# Fitting a helical minibinder to NrdR

The binder in this study covers a largely helical surface of the transcriptional repressor NrdR. Hydrophobic side chains run across much of that surface, with charged residues and short loops around them. The binder is a helical protein of 72 residues. All structures and binding outcomes here come from prediction, and none has been measured.

Target sequence: MKCPSCQHNGTRVLDSRPVDDGKSIRRRRECESCHYRFTTFEKVEETPLIVVKKEGVREEFSREKMLRGLIKACEKRPVSLKTLEDMCFDIEKELRNQGCSEVKSELVGEMVMDRLAKIDEVAYVRFASVYRQFKDINVFIDELKDLIKKER

Starting binder: GPSIDELIAELIAAKMRPTREALYEMLDLAEQIEQFQKDNPDDPEVPIKIQALLEEFSNAFGGEIKEFLFGQ

This is the structural model for those sequences.
């Protein structure tokens, strides 16, 4: 690391400790050349994840908004809050691992749909009724048939 | 047979029940509503009521879900 006083590229760490509830590491450093002492903070790089809505509206991804929607979809269903929290965390992690700063809301919606189908069929239908925005009763019927019919 | 208003009311009631059996009832009722529309092609109220039903599905569970998906 470059010394802020003399521009020498070399420092040693004198002390390190977690701060800000473990979100940062505070380090005391000393320049190896001029012995100037200074403090640095090390954080996980946090890039914004932007969700692009249908009309081009951009909004920062919110796990809290997703969780509230899932809680509503799972109302009176045997799905724990922990299960829904874990789903939200996993979806955000997968989205960030794609390396894109922007994602379409349709991708997020499909990821939620895929996971709900495995967790609870009733919650899936409730979420789908909003997400798909059915314009025709036939499309609604087809979605239900695909979901609830077993092998024929 | 049942009127379109009765079919819609039963479907709404089935939607509010949080059970797998209610999903089967919803499918059966939706198919009866589709058939009612086919049997009454000249009644302009039928497609209006069906559209209102589909919009109610979106709204009944939709405030928090809409906020997440569409930003309201």
């Amino acid at each position: 690391m470059k010394c802020p006083s003399c521009q020498h590229n070399g420092t040693r760490v004198l002390d390190s400790r977690p701060v800000d509830d473990g979100k940062s590491i505070r380090r005391r450093r000393e320049c190896e050349s001029c012995h100037y002492r200074f403090t640095t903070f090390e954080k996980v790089e946090e890039t914004p994840l932007i969700v692009v809505k249908k009309e081009g509206v951009r909004e920062e991804f919110s796990r809290e908004k997703m969780l509230r929607g899932l809680i509503k979809a799972c109302e009176k269903r045997p799905v724990s809050l922990k299960t829904l929290e874990d789903m939200c965390f996993d979806i955000e992690k997968e989205l960030r691992n794609q390396g894109c700063s922007e994602v379409k809301s349709e991708l997020v919606g499909e990821m939620v749909m895929d996971r709900l189908a495995k967790i609870d069929e009733v919650a899936y239908v409730r979420f789908a009724s909003v997400y798909r925005q059915f314009k025709d009763i036939n499309v609604f019927i087809d979605e239900l048939k695909d979901l609830i019919k077993k092998e024929r | 047979g049942p009127s379109i208003d009765e079919l819609i009311a039963e479907l709404i009631a089935a939607k509010m029940r949080p059970t797998r059996e209610a999903l089967y009832e919803m499918l059966d009722l939706a198919e009866q509503i589709e058939q009612f529309q086919k049997d009454n092609p000249d009644d302009p109220e039928v497609p209006i009521k069906i559209q209102a039903l589909l919009e109610e599905f979106s709204n009944a569970f939709g405030g928090e879900i809409k906020e997440f998906l569409f930003g309201q």

At the outset, binder helices 2 and 3 lie against the target's C-terminal region, around Ile137, Phe140 and Ile141. Binder helix 4 places Ile65, Phe68 and Leu69 against the target's Phe127 and its neighbours. Each mutant is made from the best design so far and compared with it.

## The C-terminal patch

At first look, L54R seems to hurt predicted binding. The binder's Leu54, in helix 3, rests against the target's loop from Phe134 to Asp136 and against Ile137. Arginine keeps only Phe134, and a backbone hydrogen bond between binder Phe57 and target Ser129 disappears, although binder Leu11 gains target Phe140. A flexible, charged side chain probably covers this patch less well than leucine.

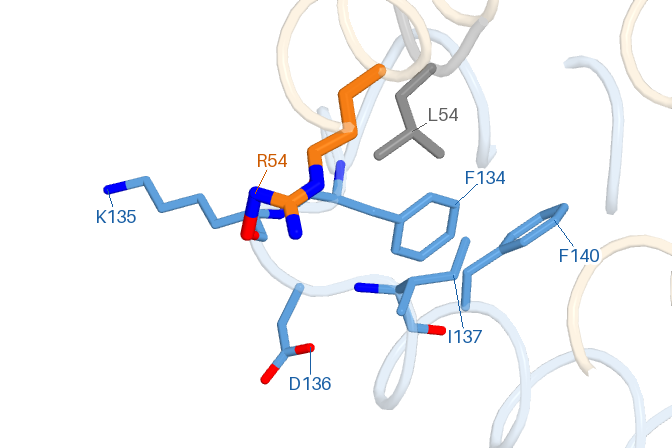
L54R beside target Phe134, Lys135, Asp136, Ile137 and Phe140, with the old side chain gray, the new one orange and the target's residues blue. These views use one predicted model apiece and draw its polar contacts as dashes; the text goes by what most predictions agree on, which may be fewer bonds.

With P18T, L27Y and E34M together, the predicted interface is worse than that of the starting design. In the binder's loop, Thr18 keeps the backbone hydrogen bond to target Arg77 but loses proline's contact with Lys76. In helix 2, Tyr27 meets the same residues as leucine did, while Met34 retains target Ile141 and gives up Ile137 and Asn138. Binder Glu31 loses its salt bridge to target Lys145, and binder Arg20 gains one to Glu151. The decline cannot be assigned to any one mutation.

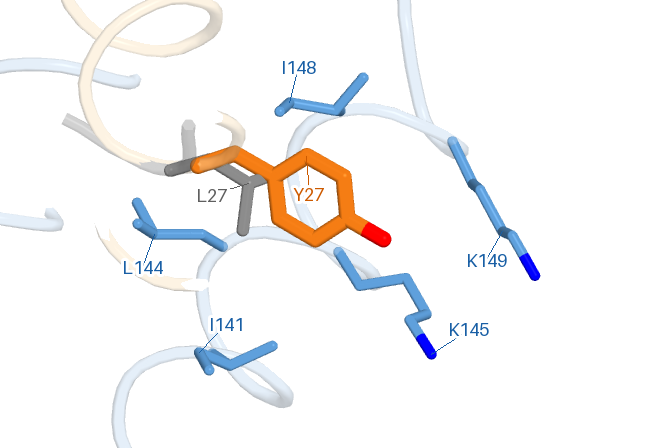
L27Y among target Ile141, Leu144, Lys145, Ile148 and Lys149.

## Small residues and the rim

Were the binder to take on G62N, the expected result would be weaker binding. Gly62, at the start of helix 4, has no lasting contact with the target, whereas asparagine reaches target Lys72. That added contact does not explain the decline. Glycine may be needed for the close approach or backbone shape at this turn.

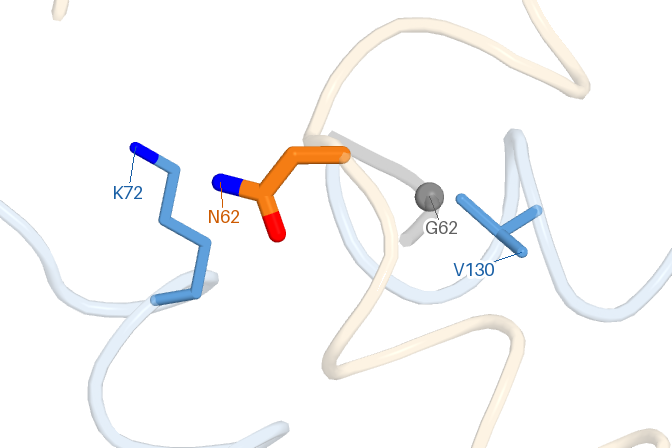
G62N near target Lys72 and Val130.

The G62M mutant is predicted to bind far more loosely than the best design so far. No reliable bound arrangement emerges, so its contacts cannot be read. Both a polar and a hydrophobic replacement fare poorly, which suggests that the absence of a side chain is what matters here.

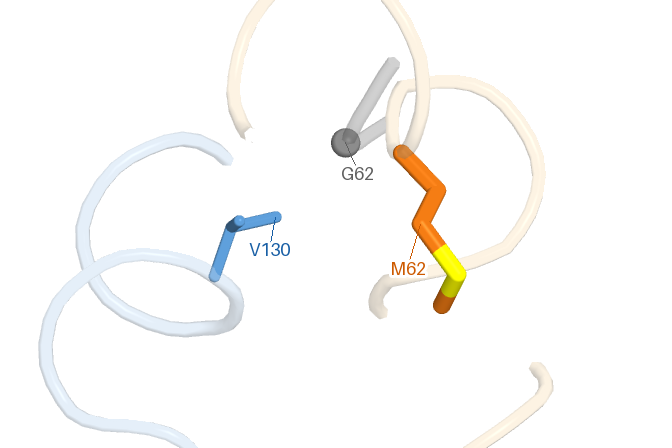
G62M near target Val130.

T19W makes predicted binding much weaker. The binder's Thr19 sits in the loop before helix 2 and only grazes target Arg77 and Val122. With tryptophan, the binder's placement becomes uncertain, perhaps because the large ring cannot fit beside these residues.

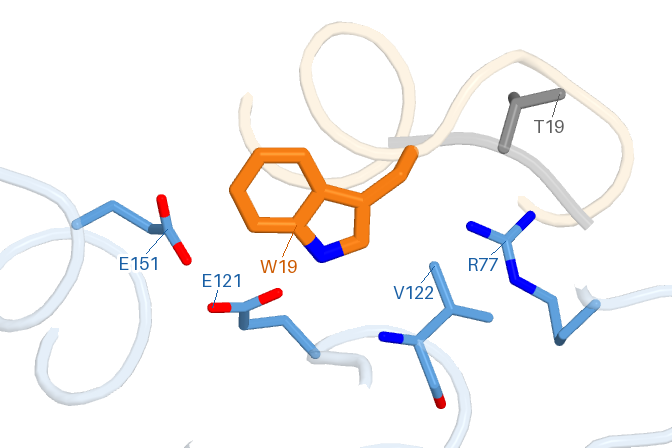
T19W with target Arg77, Glu121, Val122 and Glu151.

The verdict on A30D is much poorer predicted binding. The methyl group of binder Ala30, in helix 2, nestles against target Phe140 and Ile141, and the mutant yields no dependable complex. Aspartate would have to shed water to enter this hydrophobic site, a likely reason for the loss.

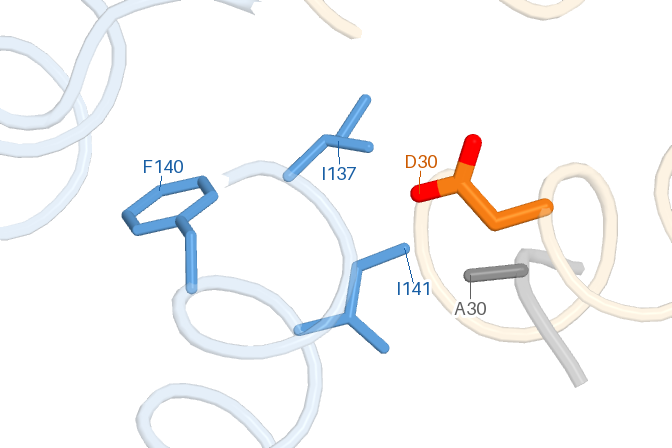
A30D facing target Ile137, Phe140 and Ile141.

E64W appears to hurt predicted binding badly. Binder Glu64, in helix 4, lies against target Arg68, where a negative charge is a natural partner. Tryptophan merely brushes Arg68 and Gly69. Farther away, binder Glu34 and Leu54 lose packing against target Asn138 and Lys135, respectively, so the bulky ring may unsettle the binder's overall seating.

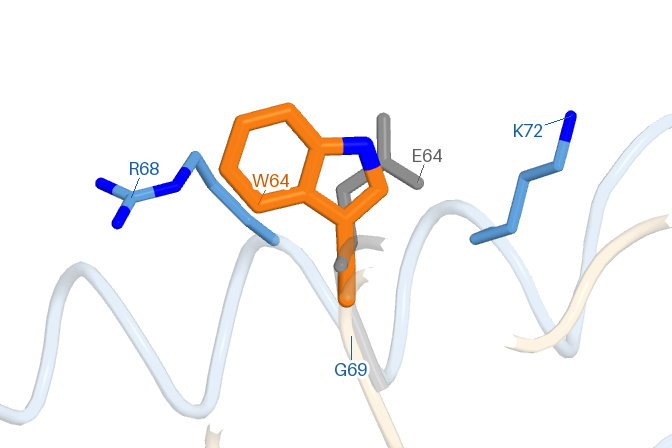
E64W beside target Arg68, Gly69 and Lys72.

## Around the target's central helix

With M26Q, the predicted interface is far better than that of the best design so far. Binder Met26, in helix 2, packs against target Phe140, while glutamine makes only light contact with Val125, Phe140 and Leu144. The backbone hydrogen bond from binder Phe57 to target Ser129 is also lost. These contacts do not account for the large gain, though a slightly shorter side chain might let the surrounding surfaces settle. M26Q is carried forward.

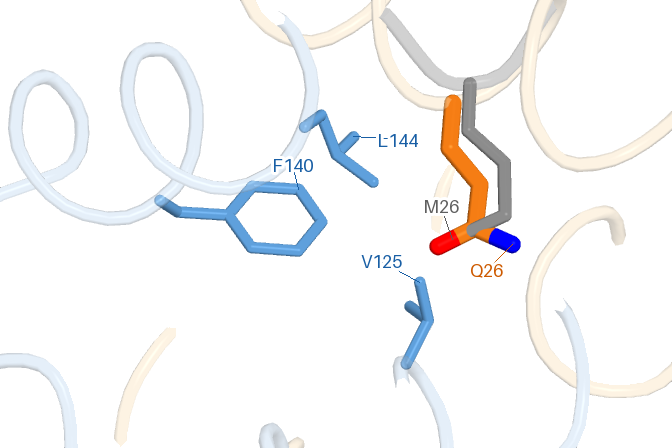
M26Q near target Val125, Phe140 and Leu144.

Adding K15Y would be expected to improve binding. Binder Lys15, in helix 1, forms a hydrogen bond with target Ser129. Tyrosine keeps a bond to that serine and also packs against Arg126, plausibly because an aromatic ring suits an arginine neighbour better than another positive charge does. Binder Lys66 gains target Val130, while Glu34 loses its hydrogen bond to target Asn138 and Leu54 loses Lys135 and Ile137. K15Y joins M26Q in the best design so far.

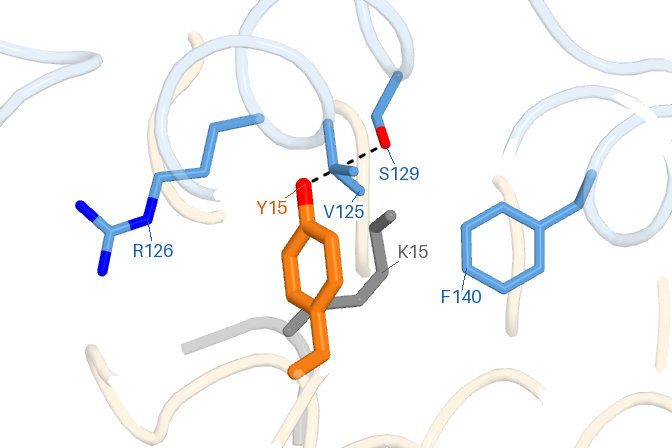
K15Y with target Val125, Arg126, Ser129 and Phe140.

The mutant combining P18Y, L23Q and E64L is predicted to bind far more loosely. Beforehand, binder Pro18 touches target Lys76, Leu23 covers Glu121, Val122 and Val125, and Glu64 meets Arg68 and Lys72. Afterward, no trustworthy placement is found. Added bulk in the loop, a polar group against the valines and a lost negative charge are all possible causes, and this mutant cannot separate them.

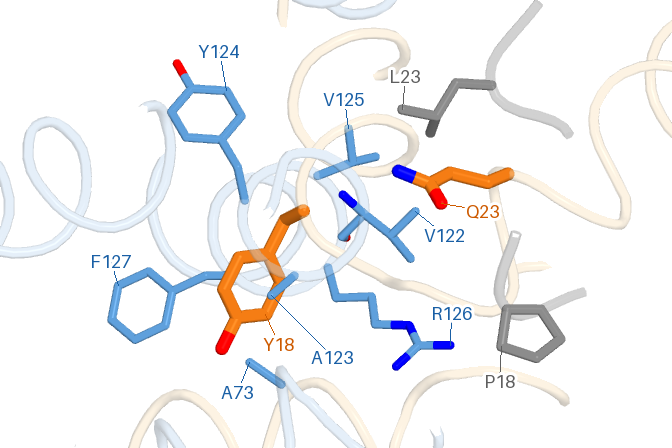
P18Y and L23Q, laid onto the earlier design's pose, near target Ala73 and the stretch from Val122 to Phe127.

F57L makes predicted binding no different. At this position in binder helix 3, both phenylalanine and leucine pack against target Phe140. The mutant also has a backbone hydrogen bond to Ser129 and brings binder Leu11 against Phe140. The aromatic ring seems dispensable, but without a gain Phe57 stays.

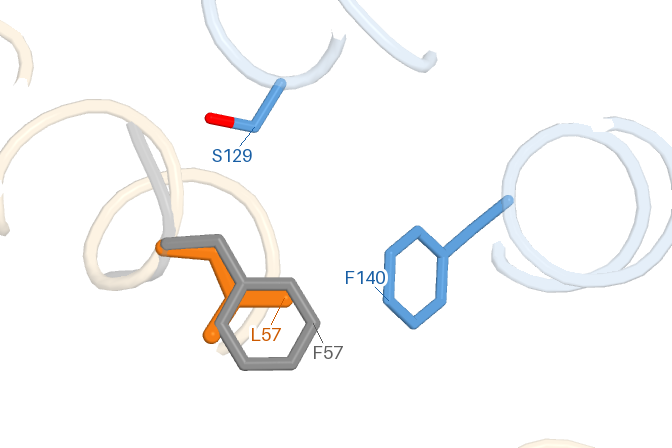
F57L beside target Ser129 and Phe140.

For A60I, the upshot is little change in predicted binding. Alanine and isoleucine at this end of binder helix 3 both just skim target Lys72, so the extra bulk probably has little to cover. New contacts of binder Tyr15 with target Ser129, and of Ser58 with Val130, bring no clear benefit. The mutation is not kept.

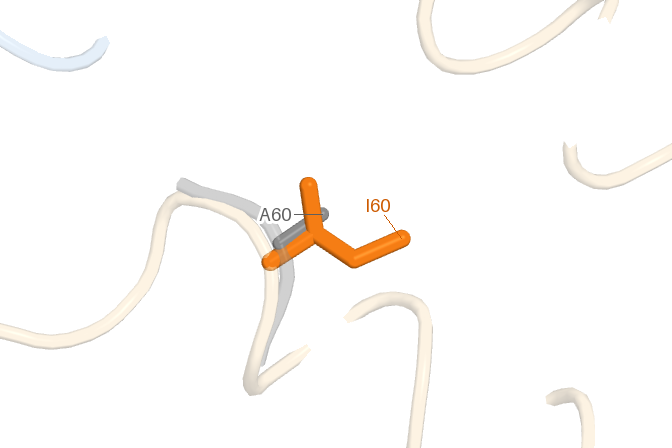
A60I, with no target residue close enough to be drawn.

L23I appears neutral for predicted binding. Isoleucine in binder helix 2 covers target Glu121, Val122 and Val125 just as leucine does, and binder Tyr15 adds packing against Ser129. The site seems to accept either branched hydrophobic shape, and Leu23 remains.

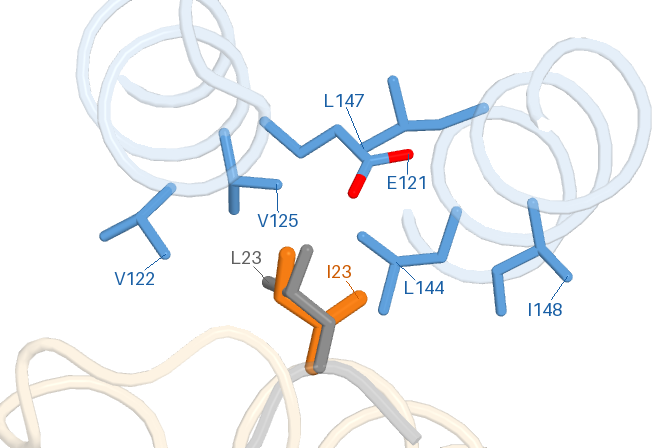
L23I among target Glu121, Val122, Val125, Leu144, Leu147 and Ile148.

## The basic edge

With P18Q, F61L and E67M, the predicted interface is far worse than that of the best design so far. Binder Gln18 trades proline's contact with target Lys76 for packing on Arg126 and a hydrogen bond to the Glu75 backbone. Leu61, in the loop before helix 4, keeps target Arg126 but loses phenylalanine's reach to Lys72. Met67 still touches target Lys65 but cannot form glutamate's salt bridge with Arg68, and binder Lys66 loses target Val130. The share of each mutation is unknown.

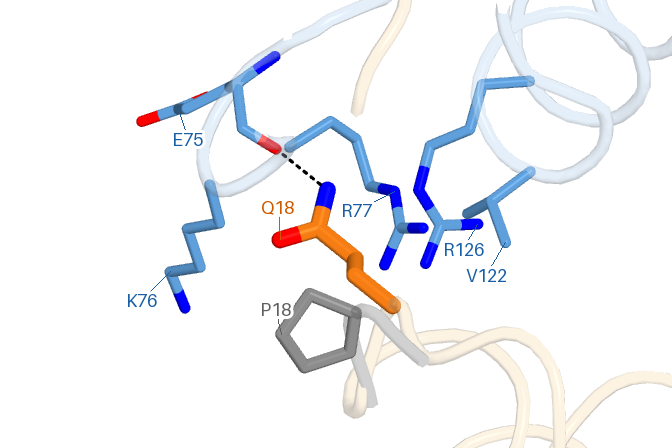
P18Q with target Glu75, Lys76, Arg77, Val122 and Arg126.

Were the binder to adopt E67Q, no real change in binding would be expected. Glutamine in helix 4 preserves the packing against target Lys65 while dropping the salt bridge to Arg68. That bridge therefore seems to contribute little, and its loss alone is unlikely to explain the preceding mutant. Glu67 stays.

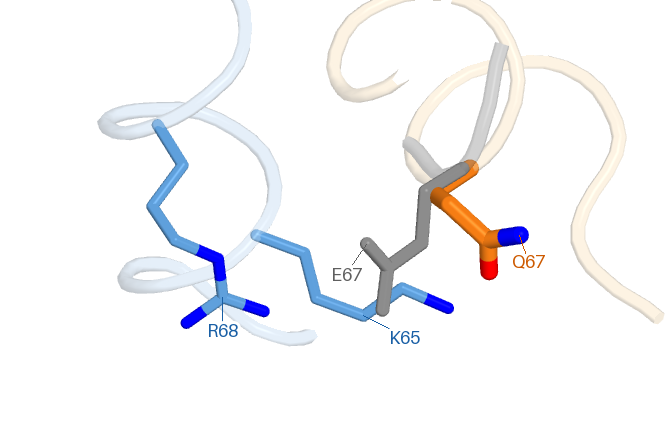
E67Q beside target Lys65 and Arg68.

The mutant carrying F57L, F61D and E67D is predicted to bind more loosely. Binder Leu57 keeps target Phe140, and Asp67 forms salt bridges with both Lys65 and Arg68. Asp61, however, only grazes target Lys72 and Val130, where phenylalanine packed against Lys72 and Arg126. F57L is neutral alone, and both mutants lacking Phe61 fare worse. The missing ring is thus a reasonable suspect, although it is never removed in isolation.

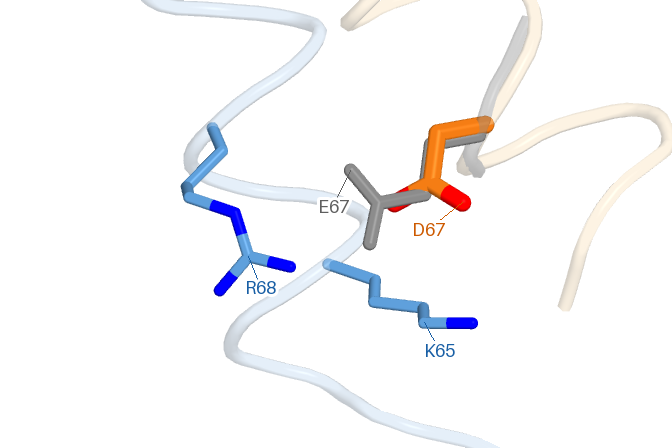
E67D beside target Lys65 and Arg68.

## Helix 3 and the flanking contacts

Together, L54F, F57L and A60I make predicted binding stronger. In the best design so far, binder Leu54 touches only target Phe134 and Asp136. Phenylalanine extends this to Lys135, Ile137 and Phe140. Leu57 now lies only lightly against target Ser129 and Phe140, and Ile60 still skims Lys72. Elsewhere, binder Tyr15, Ile33 and Ser58 gain packing against target Ser129, Ile137 and Val130, respectively.

Since F57L and A60I are each neutral alone, the broad ring at position 54 is the likeliest source of the gain. It is not tested by itself, however, and may depend on room left by the smaller Leu57. All three mutations are carried forward.

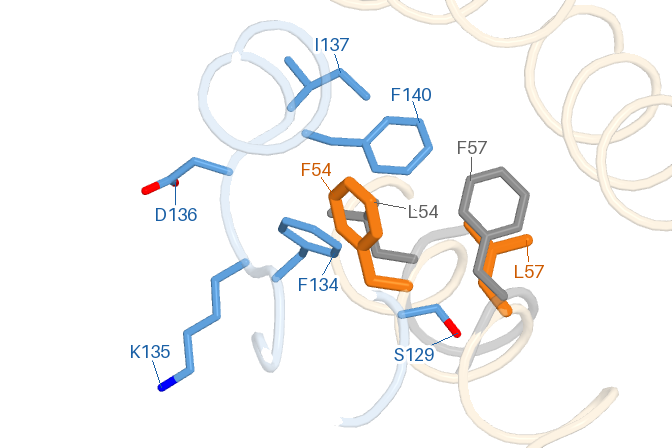
L54F and F57L with target Ser129, Phe134, Lys135, Asp136, Ile137 and Phe140.

The verdict on Q72H is that predicted binding is essentially unaffected. The binder's terminal Gln72 scarcely reaches target Glu59, and histidine has no persistent partner. Binder Phe68 loses target Val112 without evident cost. The terminus seems peripheral, and glutamine is retained.

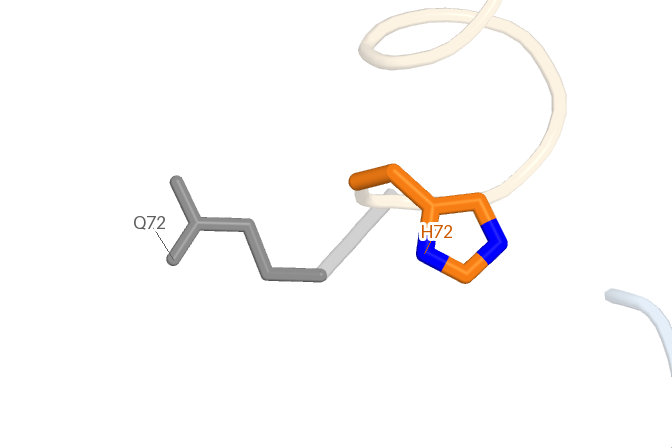
Q72H, with no target residue near enough to be shown.

R20K also looks neutral for predicted binding. Lysine in binder helix 2 reproduces arginine's salt bridges with target Glu121 and Glu151 and adds packing against Glu121. Either positive side chain appears to serve this acidic site, and Arg20 stays.

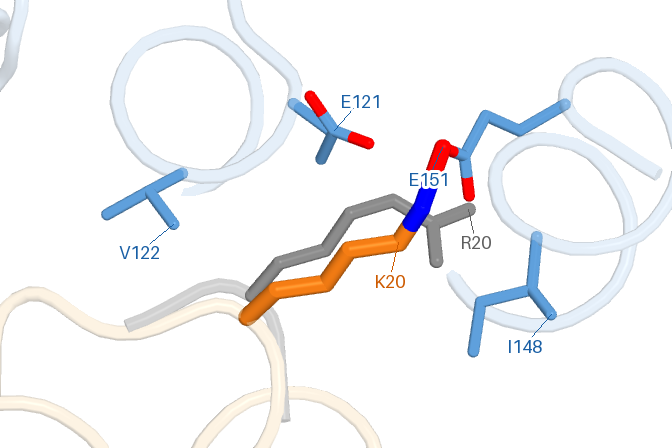
R20K near target Glu121, Val122, Ile148 and Glu151.

## What the surface asks of a binder

The best design overall carries K15Y, M26Q, L54F, F57L and A60I. It is predicted to bind far better than the starting design, and its interface is modelled with confidence.

Final binder: GPSIDELIAELIAAYMRPTREALYEQLDLAEQIEQFQKDNPDDPEVPIKIQALFEELSNIFGGEIKEFLFGQ

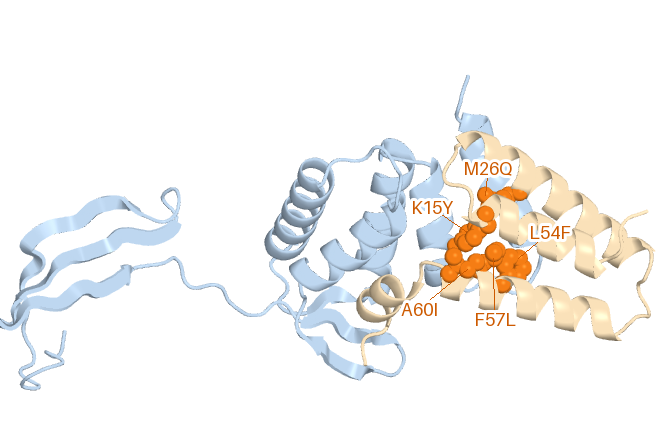
The whole final complex, with the target pale blue, the binder pale orange and the side chains that differ from the start as orange spheres.

The predictions favor hydrophobic coverage of the target's C-terminal patch, from Phe134 to Leu144, by binder Leu27, a small Ala30 and Phe54, the last alongside Leu57. Binder Ile65, Phe68 and Leu69 cover the region around target Phe127, with backbone hydrogen bonds from the latter two to Lys53, though none of these positions is varied. Leucine or isoleucine at binder position 23 suits target Val122 and Val125. Glutamine is strongly preferred to methionine at position 26, for reasons the contacts leave open.

Around this core, the predictions favor binder Tyr15 against target Arg126 and Ser129, and they accept either arginine or lysine at position 20 opposite the target's glutamates. Binder Glu64 is worth keeping beside target Arg68, as are Pro18 and Phe61, although those two are changed only in combinations. Binder positions 57, 60, 67 and 72 tolerate the single replacements tried. The changes to avoid are aspartate at position 30, arginine at 54, tryptophan at 19 or 64, and, on the evidence of asparagine and methionine, a side chain in place of Gly62.